# Side-chain swaps in a nanobody against ErpA

Target, the iron-sulfur cluster insertion protein ErpA from Alphaproteobacteria: MVKISFDLPTEEQKTETASTQQLLLTERAAKRILHIMQKKDEDHLQLRLSVQGGGCSGYSYIFKLTTEQKADDIIIQHESTPDAKVVVDPMSFNYLKGSTIDFEETLEVSQFVVNNPNATSSCGCGSSFSL

Starting nanobody: DVQLVESGGGSVQAGGSLRLSCAASGKTSDFFMMGWFRQAPGKEREGVAAGELIDGRTYYADSVKGRFTVSLDNAENTVYLQMNSLKPEDTALYYCAASDLPGAYPGDSSGYDYWGQGTQVTVSS

In silico complex, binder last:
Amino acid sequence: MVKISFDLPTEEQKTETASTQQLLLTERAAKRILHIMQKKDEDHLQLRLSVQGGGCSGYSYIFKLTTEQKADDIIIQHESTPDAKVVVDPMSFNYLKGSTIDFEETLEVSQFVVNNPNATSSCGCGSSFSL
Amino acid sequence: DVQLVESGGGSVQAGGSLRLSCAASGKTSDFFMMGWFRQAPGKEREGVAAGELIDGRTYYADSVKGRFTVSLDNAENTVYLQMNSLKPEDTALYYCAASDLPGAYPGDSSGYDYWGQGTQVTVSS
């Protein structure tokens, strides 16, 4: 039996039976989501992260804003900014477990990134990886 | 339904200047980034410059840094590309593009969902 918990909105530090331990959201990325929500004056926006087949390395990460949440979505938050939410469908979550969602801002780039220790390669086209 | 319409292209001698404009219409409030791409015949389309609409950050390809300036007029839903010190290598069809994807990489054309038809820039020796 799969032990999946759909959750209490604020609990990032439950035991390892909670899914939040397997896919993390950094404070920096959560603050960026909150900033976007504030700039757009949309307090129901969530960041959807999906994994799709395709791309140079076999899979791609896709980020989209949405107000829709499905019953089986996994919700990822950072405790310091609980209003900022990432939602992930269960199939995509299987490719993402062990990963960290971060936000990269340098002189050259401003983007959400996935740091996936399970990825064996990436390509020069950006958001692609293989397992 | 979103439309992007470029203008300002033309022919100029090397060392000259042009200013491109791109007017966006339709549902533009969701945009996160607007930018410029170019494609010379027989070459891949490449990113030139982009402006991020949340905080106004700008990004440039190395080949155009210091010569090109992107600017945004949110009130008019318009992005501009001021091109100075033009070189024959800048000859290309220039496209305006917009993204409603948060965190789209500025130079990655796959992150842009909306495209204009392009305006030709020709720089003669």

The target site comprised a helical face bearing Arg32, His35, Ile36, Lys39 and Lys40, a strand from Ile62 to Thr66, and nearby loops, including the tail from Cys125 to Leu131. Numbering is sequential along each chain and follows no antibody scheme.

Every structure and binding outcome here was computed, with nothing measured. Each design altered the nanobody's binding loops (CDRs) and was compared with the best so far, called the reference. The first reference was the starting nanobody, which had no reliable pose on ErpA.

## Design 1: Asp55→Asn, Arg57→Ala, Tyr105→Asn

These swaps removed opposite charges from CDR2 and an aromatic ring from CDR3, none with a known partner. The design ranked lower. Its pose was also uncertain, so no contact could explain the drop.

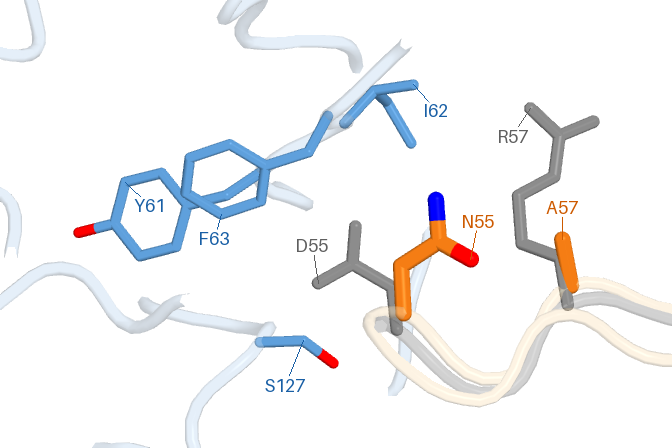
Asp55→Asn and Arg57→Ala, old binder overlaid on the new pose, with old side chains gray, new ones orange and target Tyr61, Ile62, Phe63 and Ser127 blue. In every panel, a dashed line is a polar contact in that particular model; only those that persist from model to model count as bonds in the text.

## Design 2: Ser29→Asp, Arg57→Tyr, Tyr105→Asn

CDR1 gained an acid, CDR2 traded a positive charge for a ring, and CDR3 again lost its tyrosine at 105. Predicted binding was worse than the reference's, and the placement stayed unresolved.

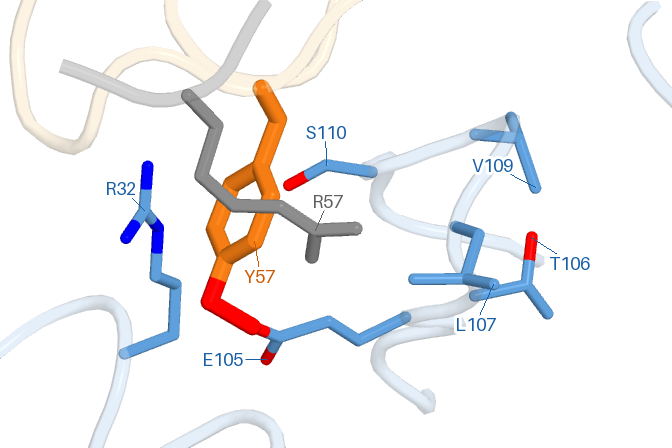
Arg57→Tyr with target Arg32, Glu105, Thr106, Leu107, Val109 and Ser110.

## Design 3: Asp30→Ile, Glu52→Asp, Ile54→Val

A CDR1 acid became hydrophobic, and two CDR2 side chains each lost a carbon. The design fell below the reference, with no trustworthy pose to show why.

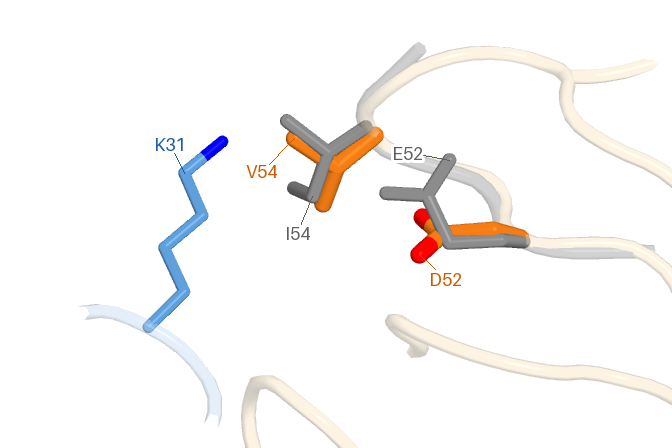
Ile54→Val and Glu52→Asp with target Lys31, old binder overlaid on the new pose.

## Design 4: Phe31→Glu, Phe32→Tyr, Tyr105→Thr

The neighboring CDR1 phenylalanines became more polar, while a small threonine replaced the CDR3 ring. This combination was predicted to bind worse, again without a dependable model of the complex.

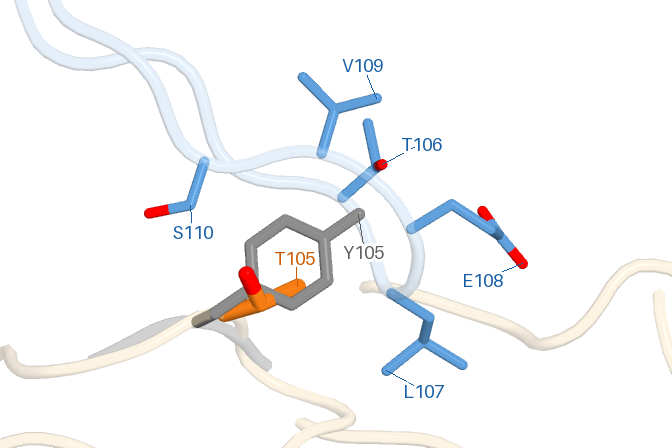
Tyr105→Thr with target Thr106 through Ser110, old binder overlaid on the new pose.

## Design 5: Arg57→Leu, Tyr59→Arg, Gly103→Tyr

The positive charge moved along CDR2, and a flexible CDR3 glycine became bulky. The design ranked lower and found no clear pose, leaving the starting nanobody as the reference.

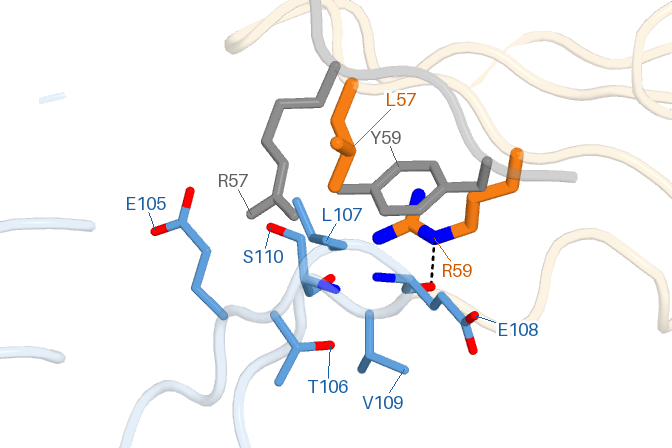
Tyr59→Arg and Arg57→Leu with target Glu105 through Ser110.

## Design 6: Gly111→Tyr

This single CDR3 swap added a large side chain where there had been none, at a position with no established contacts.

The design was predicted to bind better and became the reference. It had a defined pose, in which Tyr111 hydrogen-bonded to Ser127 in the target's tail. That bond probably helped anchor the loop, although replacing glycine may also have reduced its flexibility.

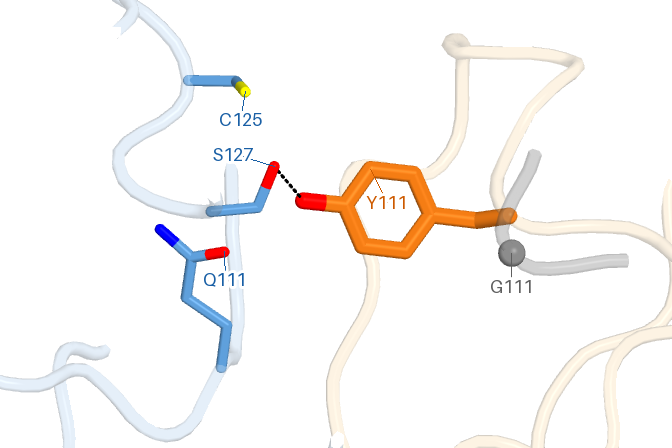
Gly111→Tyr with target Gln111, Cys125 and Ser127.

## Design 7: Asp30→Ser, Pro102→Val, Asp113→Glu

In CDR1, Asp30 had only grazed target Lys40. In CDR3, Pro102 had rested on target Phe63 and Lys64, while Asp113 had no stable partner.

The design ranked far higher, and all three swaps were carried forward. The pose shifted. Val102 formed a backbone hydrogen bond with target Phe63 and packed against Phe63, Leu65 and Phe112. Glu113 made a salt bridge with target Lys64, and Ser30 settled on target Leu65. Elsewhere, binder Lys27 paired with target Glu68 and Ile54 gained packing on target Lys40. Binder Ser29 gave up its backbone bond to Lys40 and lay against target Glu42, while binder Phe32 left Ile36 and Lys40.

Proline lacks the backbone NH that valine can offer a strand edge, and glutamate reaches farther than aspartate. Both plausibly helped, but no swap was tested alone.

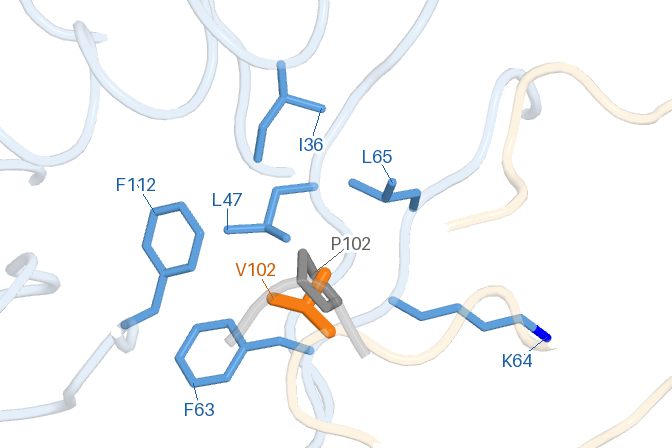
Pro102→Val with target Ile36, Leu47, Phe63, Lys64, Leu65 and Phe112.

## Design 8: Phe31→Leu, Leu53→Ser, Ile54→Val

Phe31 had bonded to target Lys40 through its backbone, and Leu53 had brushed the same lysine. Ile54 had packed on Ile36, Lys39 and Lys40 of the helix.

The ranking was essentially unchanged, so design 7 remained the reference. Leu31 kept the backbone bond, which needs no ring. Ser53 gained a hydrogen bond to Lys40, but Val54 lost its packing there, and binder Asp55 came near the like charge of target Glu105. Gains and losses may have canceled.

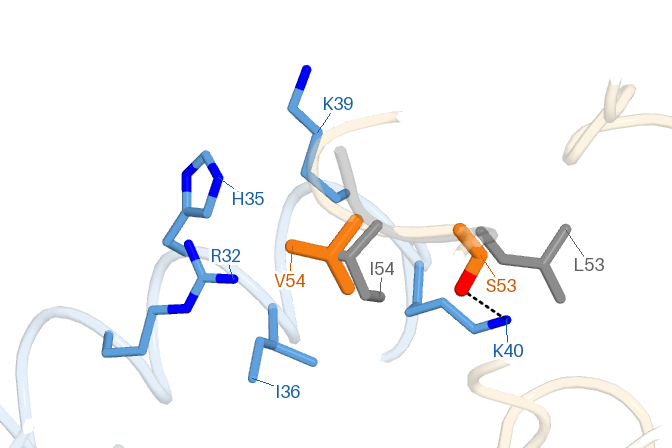
Ile54→Val and Leu53→Ser with target Arg32, His35, Ile36, Lys39 and Lys40.

## Design 9: Phe32→Trp

Binder Phe32, which had lain against target Leu65, received a larger ring system. The design was predicted to bind about as well and was not adopted.

Trp32 touched target Ile36 as well as Leu65, and binder Val102 gained contact with Lys64. However, binder Asp55 lost its hydrogen bond to target His35. The site apparently had room for tryptophan without rewarding it.

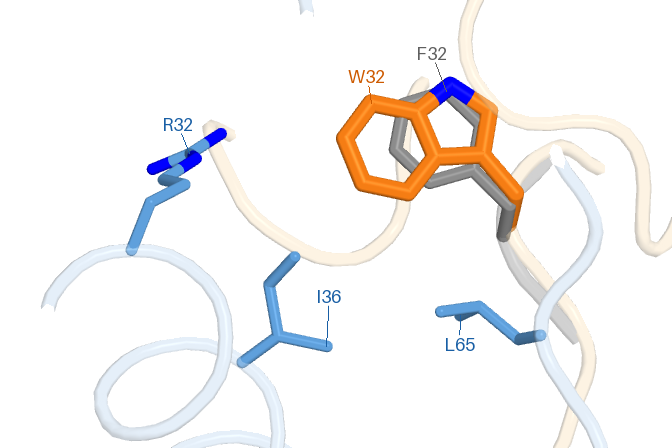
Phe32→Trp with target Arg32, Ile36 and Leu65.

## Design 10: Thr28→Ser, Ser29→Phe, Ser30→Tyr

In this stretch of CDR1, Thr28 had skimmed target Lys40, Ser29 had packed on Glu42, and Ser30 on Leu65.

The design ranked far lower. Tyr30 still touched Leu65, but Ser28 and Phe29 had no lasting contacts, and binder Phe32 lost its hold on Leu65. A new salt bridge from binder Asp100 to target Lys64 did not compensate. Adjacent new rings may have disturbed how the loop sat.

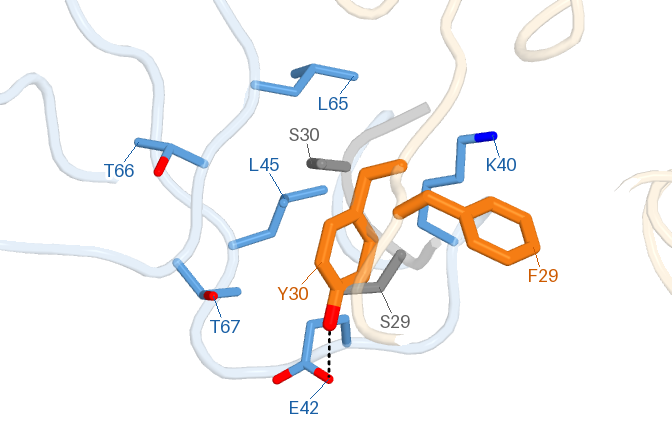
Ser30→Tyr and Ser29→Phe with target Lys40, Glu42, Leu45, Leu65, Thr66 and Thr67.

## Design 11: Ser30→Phe

Here only Ser30, the small residue against target Leu65, became aromatic. The design ranked level with the reference, which was retained.

Phe30 kept the Leu65 contact. Binder Ser29 gained a hydrogen bond to target Glu42, while binder Lys27 exchanged its Glu68 salt bridge for packing on Thr67. A ring at 30 was thus tolerated, suggesting that bulk there alone did not explain design 10.

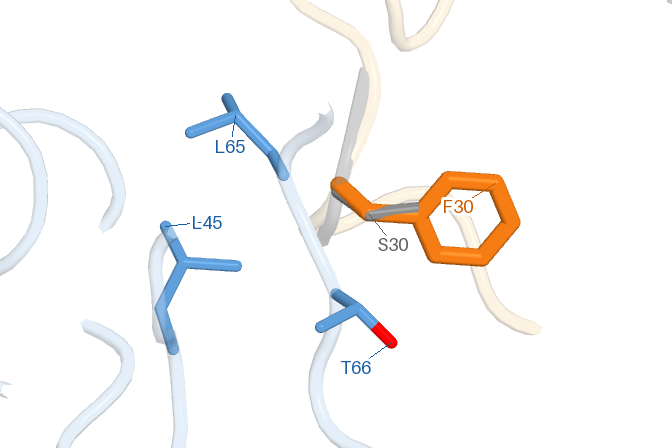
Ser30→Phe with target Leu45, Leu65 and Thr66.

## Design 12: Phe31→Leu, Ile54→Val, Glu113→Asp

These conservative swaps trimmed the residues that had bonded to target Lys40, packed on the helix and paired with Lys64, respectively.

Predicted binding hardly moved, and the reference stood. All those contacts survived. Because Asp113 also reached Lys64 in this pose, the charge seemed to matter more than the length, which cautioned against crediting glutamate for design 7.

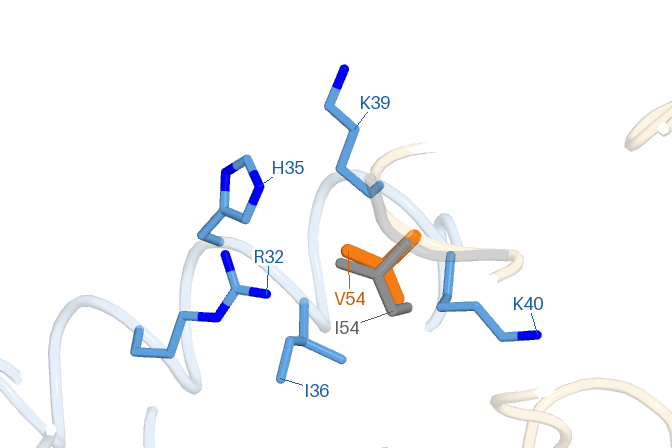
Ile54→Val with target Arg32, His35, Ile36, Lys39 and Lys40.

## Design 13: Ile54→Trp, Val102→Phe, Glu113→Tyr

Aromatic residues replaced Ile54 on the target helix, Val102 against target Phe63, Leu65 and Phe112, and the acid paired with Lys64.

The design was predicted to bind far worse and no longer had a reliable pose. The rings may have crowded surfaces suited to compact side chains, and tyrosine could not supply the negative charge. The individual costs could not be separated.

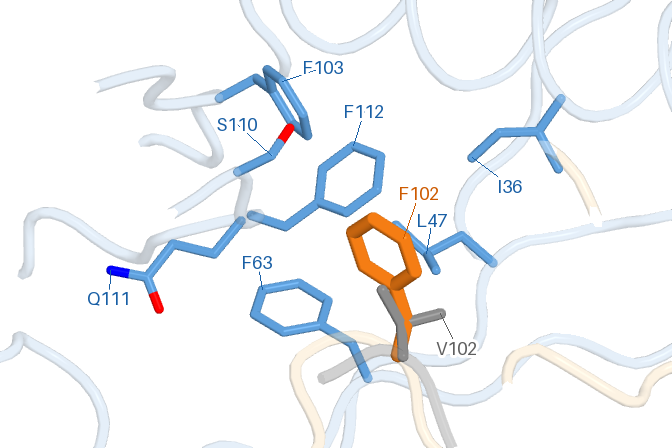
Val102→Phe with target Ile36, Leu47, Phe63, Phe103, Ser110, Gln111 and Phe112.

## Design 14: Phe31→Tyr, Ile54→Thr, Asp100→Tyr

Phe31 had made its backbone bond to target Lys40, and Ile54 had covered the helix. Asp100 in CDR3 had packed on target Lys64 and bonded backbone to backbone with Leu65.

The ranking dropped steeply, and the pose became uncertain. Threonine resembles the tolerated valine in shape, so its hydroxyl may have suited the hydrophobic contact poorly. Losing the acid beside Lys64 or adding a hydroxyl at 31 could also have contributed.

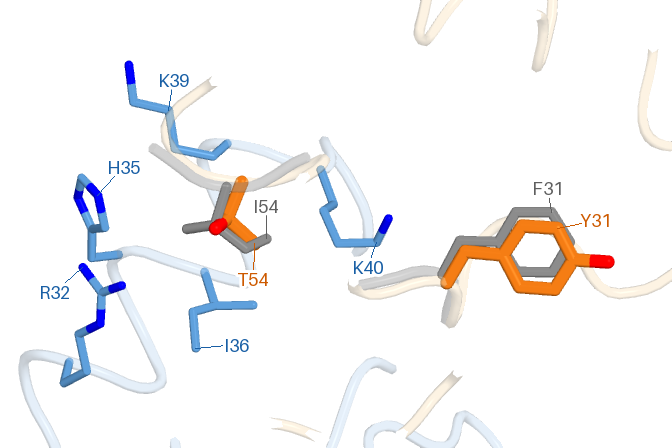
Ile54→Thr and Phe31→Tyr with target Arg32, His35, Ile36, Lys39 and Lys40.

## Design 15: Ser30→Asn, Phe31→Tyr, Leu101→Ser

Ser30 and Phe31 had contacted target Leu65 and Lys40, while Leu101 in CDR3 had packed along target Lys64.

This design ranked lower. Asn30 and Tyr31 preserved their predecessors' contacts, but Ser101 only grazed target Phe63 and Lys64, and binder Ser29 slipped off Glu42. Reduced hydrophobic packing at 101 was a plausible cause, though it was not isolated.

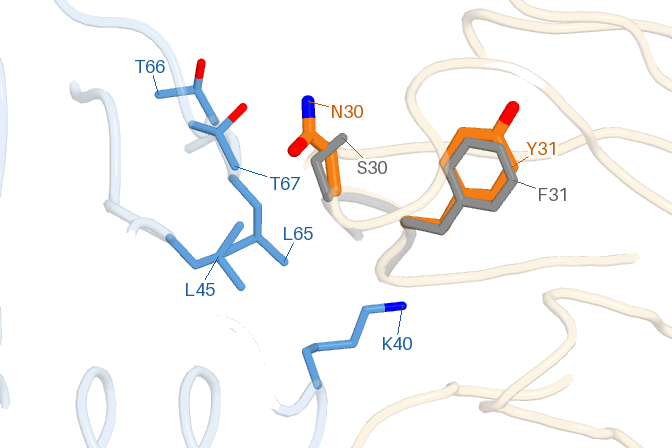
Ser30→Asn and Phe31→Tyr with target Lys40, Leu45, Leu65, Thr66 and Thr67.

## Design 16: Phe32→His

The binder ring against target Leu65 became smaller and more polar. The result was a lower ranking.

His32 still touched Leu65, and binder Ser29 even regained its backbone bond to target Lys40, so the contacts alone did not explain the loss. Since tryptophan had been tolerated, the position probably favored a large, hydrophobic ring.

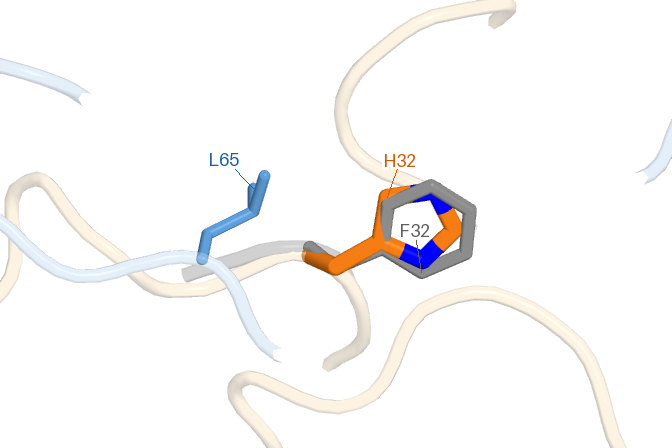
Phe32→His with target Leu65.

## Design 17: Thr28→Asp, Ser30→Trp, Asp100→Phe

Thr28 had lightly touched target Lys40, Ser30 had sat on Leu65, and Asp100 had lain along the strand at Lys64 and Leu65.

Predicted binding was much worse. Asp28 found no stable partner, and Trp30 left Leu65 for target Lys40, Leu45 and Thr67. Phe100 kept the strand contacts but lacked the charge. Binder Ser29 and Phe32 lost their packing on Glu42 and Leu65, although framework Asn74 gained hydrogen bonds to target Lys39 and Lys40. As in design 10, CDR1 may have been displaced.

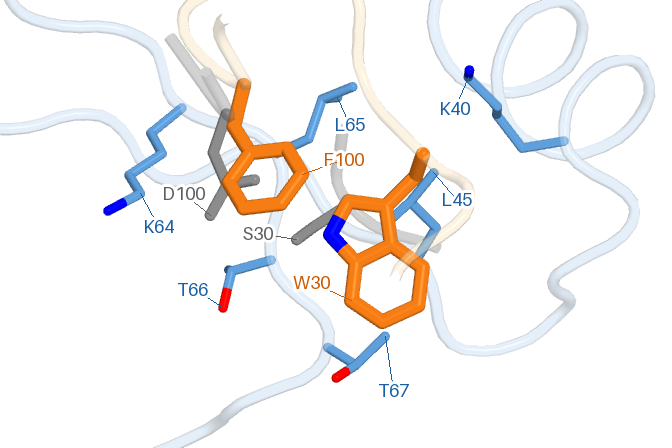
Ser30→Trp and Asp100→Phe with target Lys40, Leu45, Lys64, Leu65, Thr66 and Thr67.

## Design 18: Leu101→Ile, Ala104→Ser, Ser110→Arg

All three swaps lay in CDR3. Leu101 had packed on target Lys64, whereas binder Ala104 and Ser110 had no persistent contacts.

The design was predicted to bind better and replaced design 7 as the reference. Ile101 packed on target Ile62. Ser104 lay against target Ser128 and formed backbone hydrogen bonds with Gly126 and Ser128, while binder Pro106 gained packing on Leu131. Arg110 found no steady partner. A closer fit to strand and tail probably helped, though no single swap could be credited.

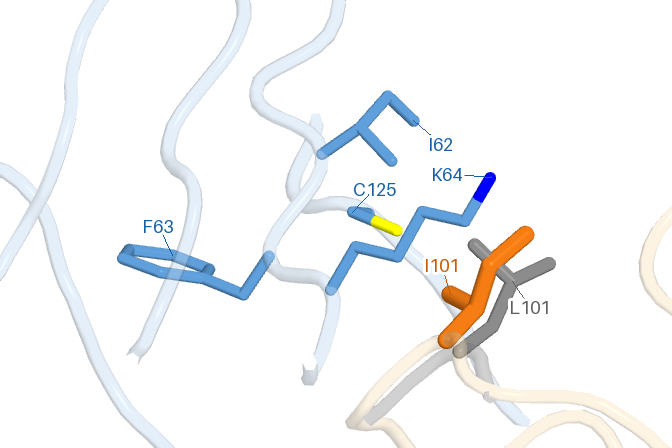
Leu101→Ile with target Ile62, Phe63, Lys64 and Cys125.

## The resulting nanobody

Design 18 was the best overall, ranking far above the start with a confidently predicted interface. It carried Asp30→Ser, Leu101→Ile, Pro102→Val, Ala104→Ser, Ser110→Arg, Gly111→Tyr and Asp113→Glu.

Final sequence: DVQLVESGGGSVQAGGSLRLSCAASGKTSSFFMMGWFRQAPGKEREGVAAGELIDGRTYYADSVKGRFTVSLDNAENTVYLQMNSLKPEDTALYYCAASDIVGSYPGDSRYYEYWGQGTQVTVSS

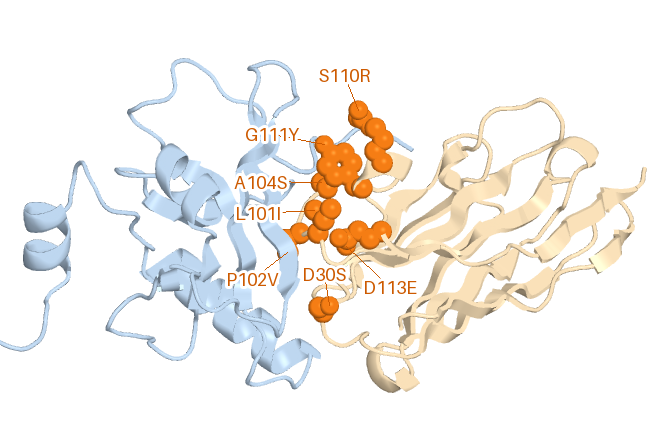
The final complex, with ErpA pale blue, the nanobody pale orange and side chains that differ from the start as orange spheres.

## What ErpA wanted from a binder

The predictions favored a CDR3 running along the target's Ile62–Leu65 strand, with backbone bonds from binder positions 100 and 102. Compact hydrophobic side chains suited 101 and 102, and either acid at 113 paired with target Lys64. CDR3 also held the tail through Ser104, Pro106, Asp108 on target Phe129, and Tyr111, which finally packed on target Gly126. Tyrosine at 111 was the only gain shown by a lone swap.

On the target helix, the models favored isoleucine or valine at binder position 54, beside Asp55, which paired with target Arg32 and His35. CDR1 covered target Leu65 with phenylalanine or tryptophan at 32 and serine or phenylalanine at 30. It bound Lys40 through the backbone at 29 and 31, and reached Glu68 through Lys27.

The predictions argued against histidine at 32. Less firmly, because these swaps came in groups, they disfavored rings at 29, 100, 102 and 113, tryptophan at 30 or 54, tyrosine at 31, and small polar residues at 54 or 101. Added bulk often made new contacts at the expense of existing ones, without improving predicted binding.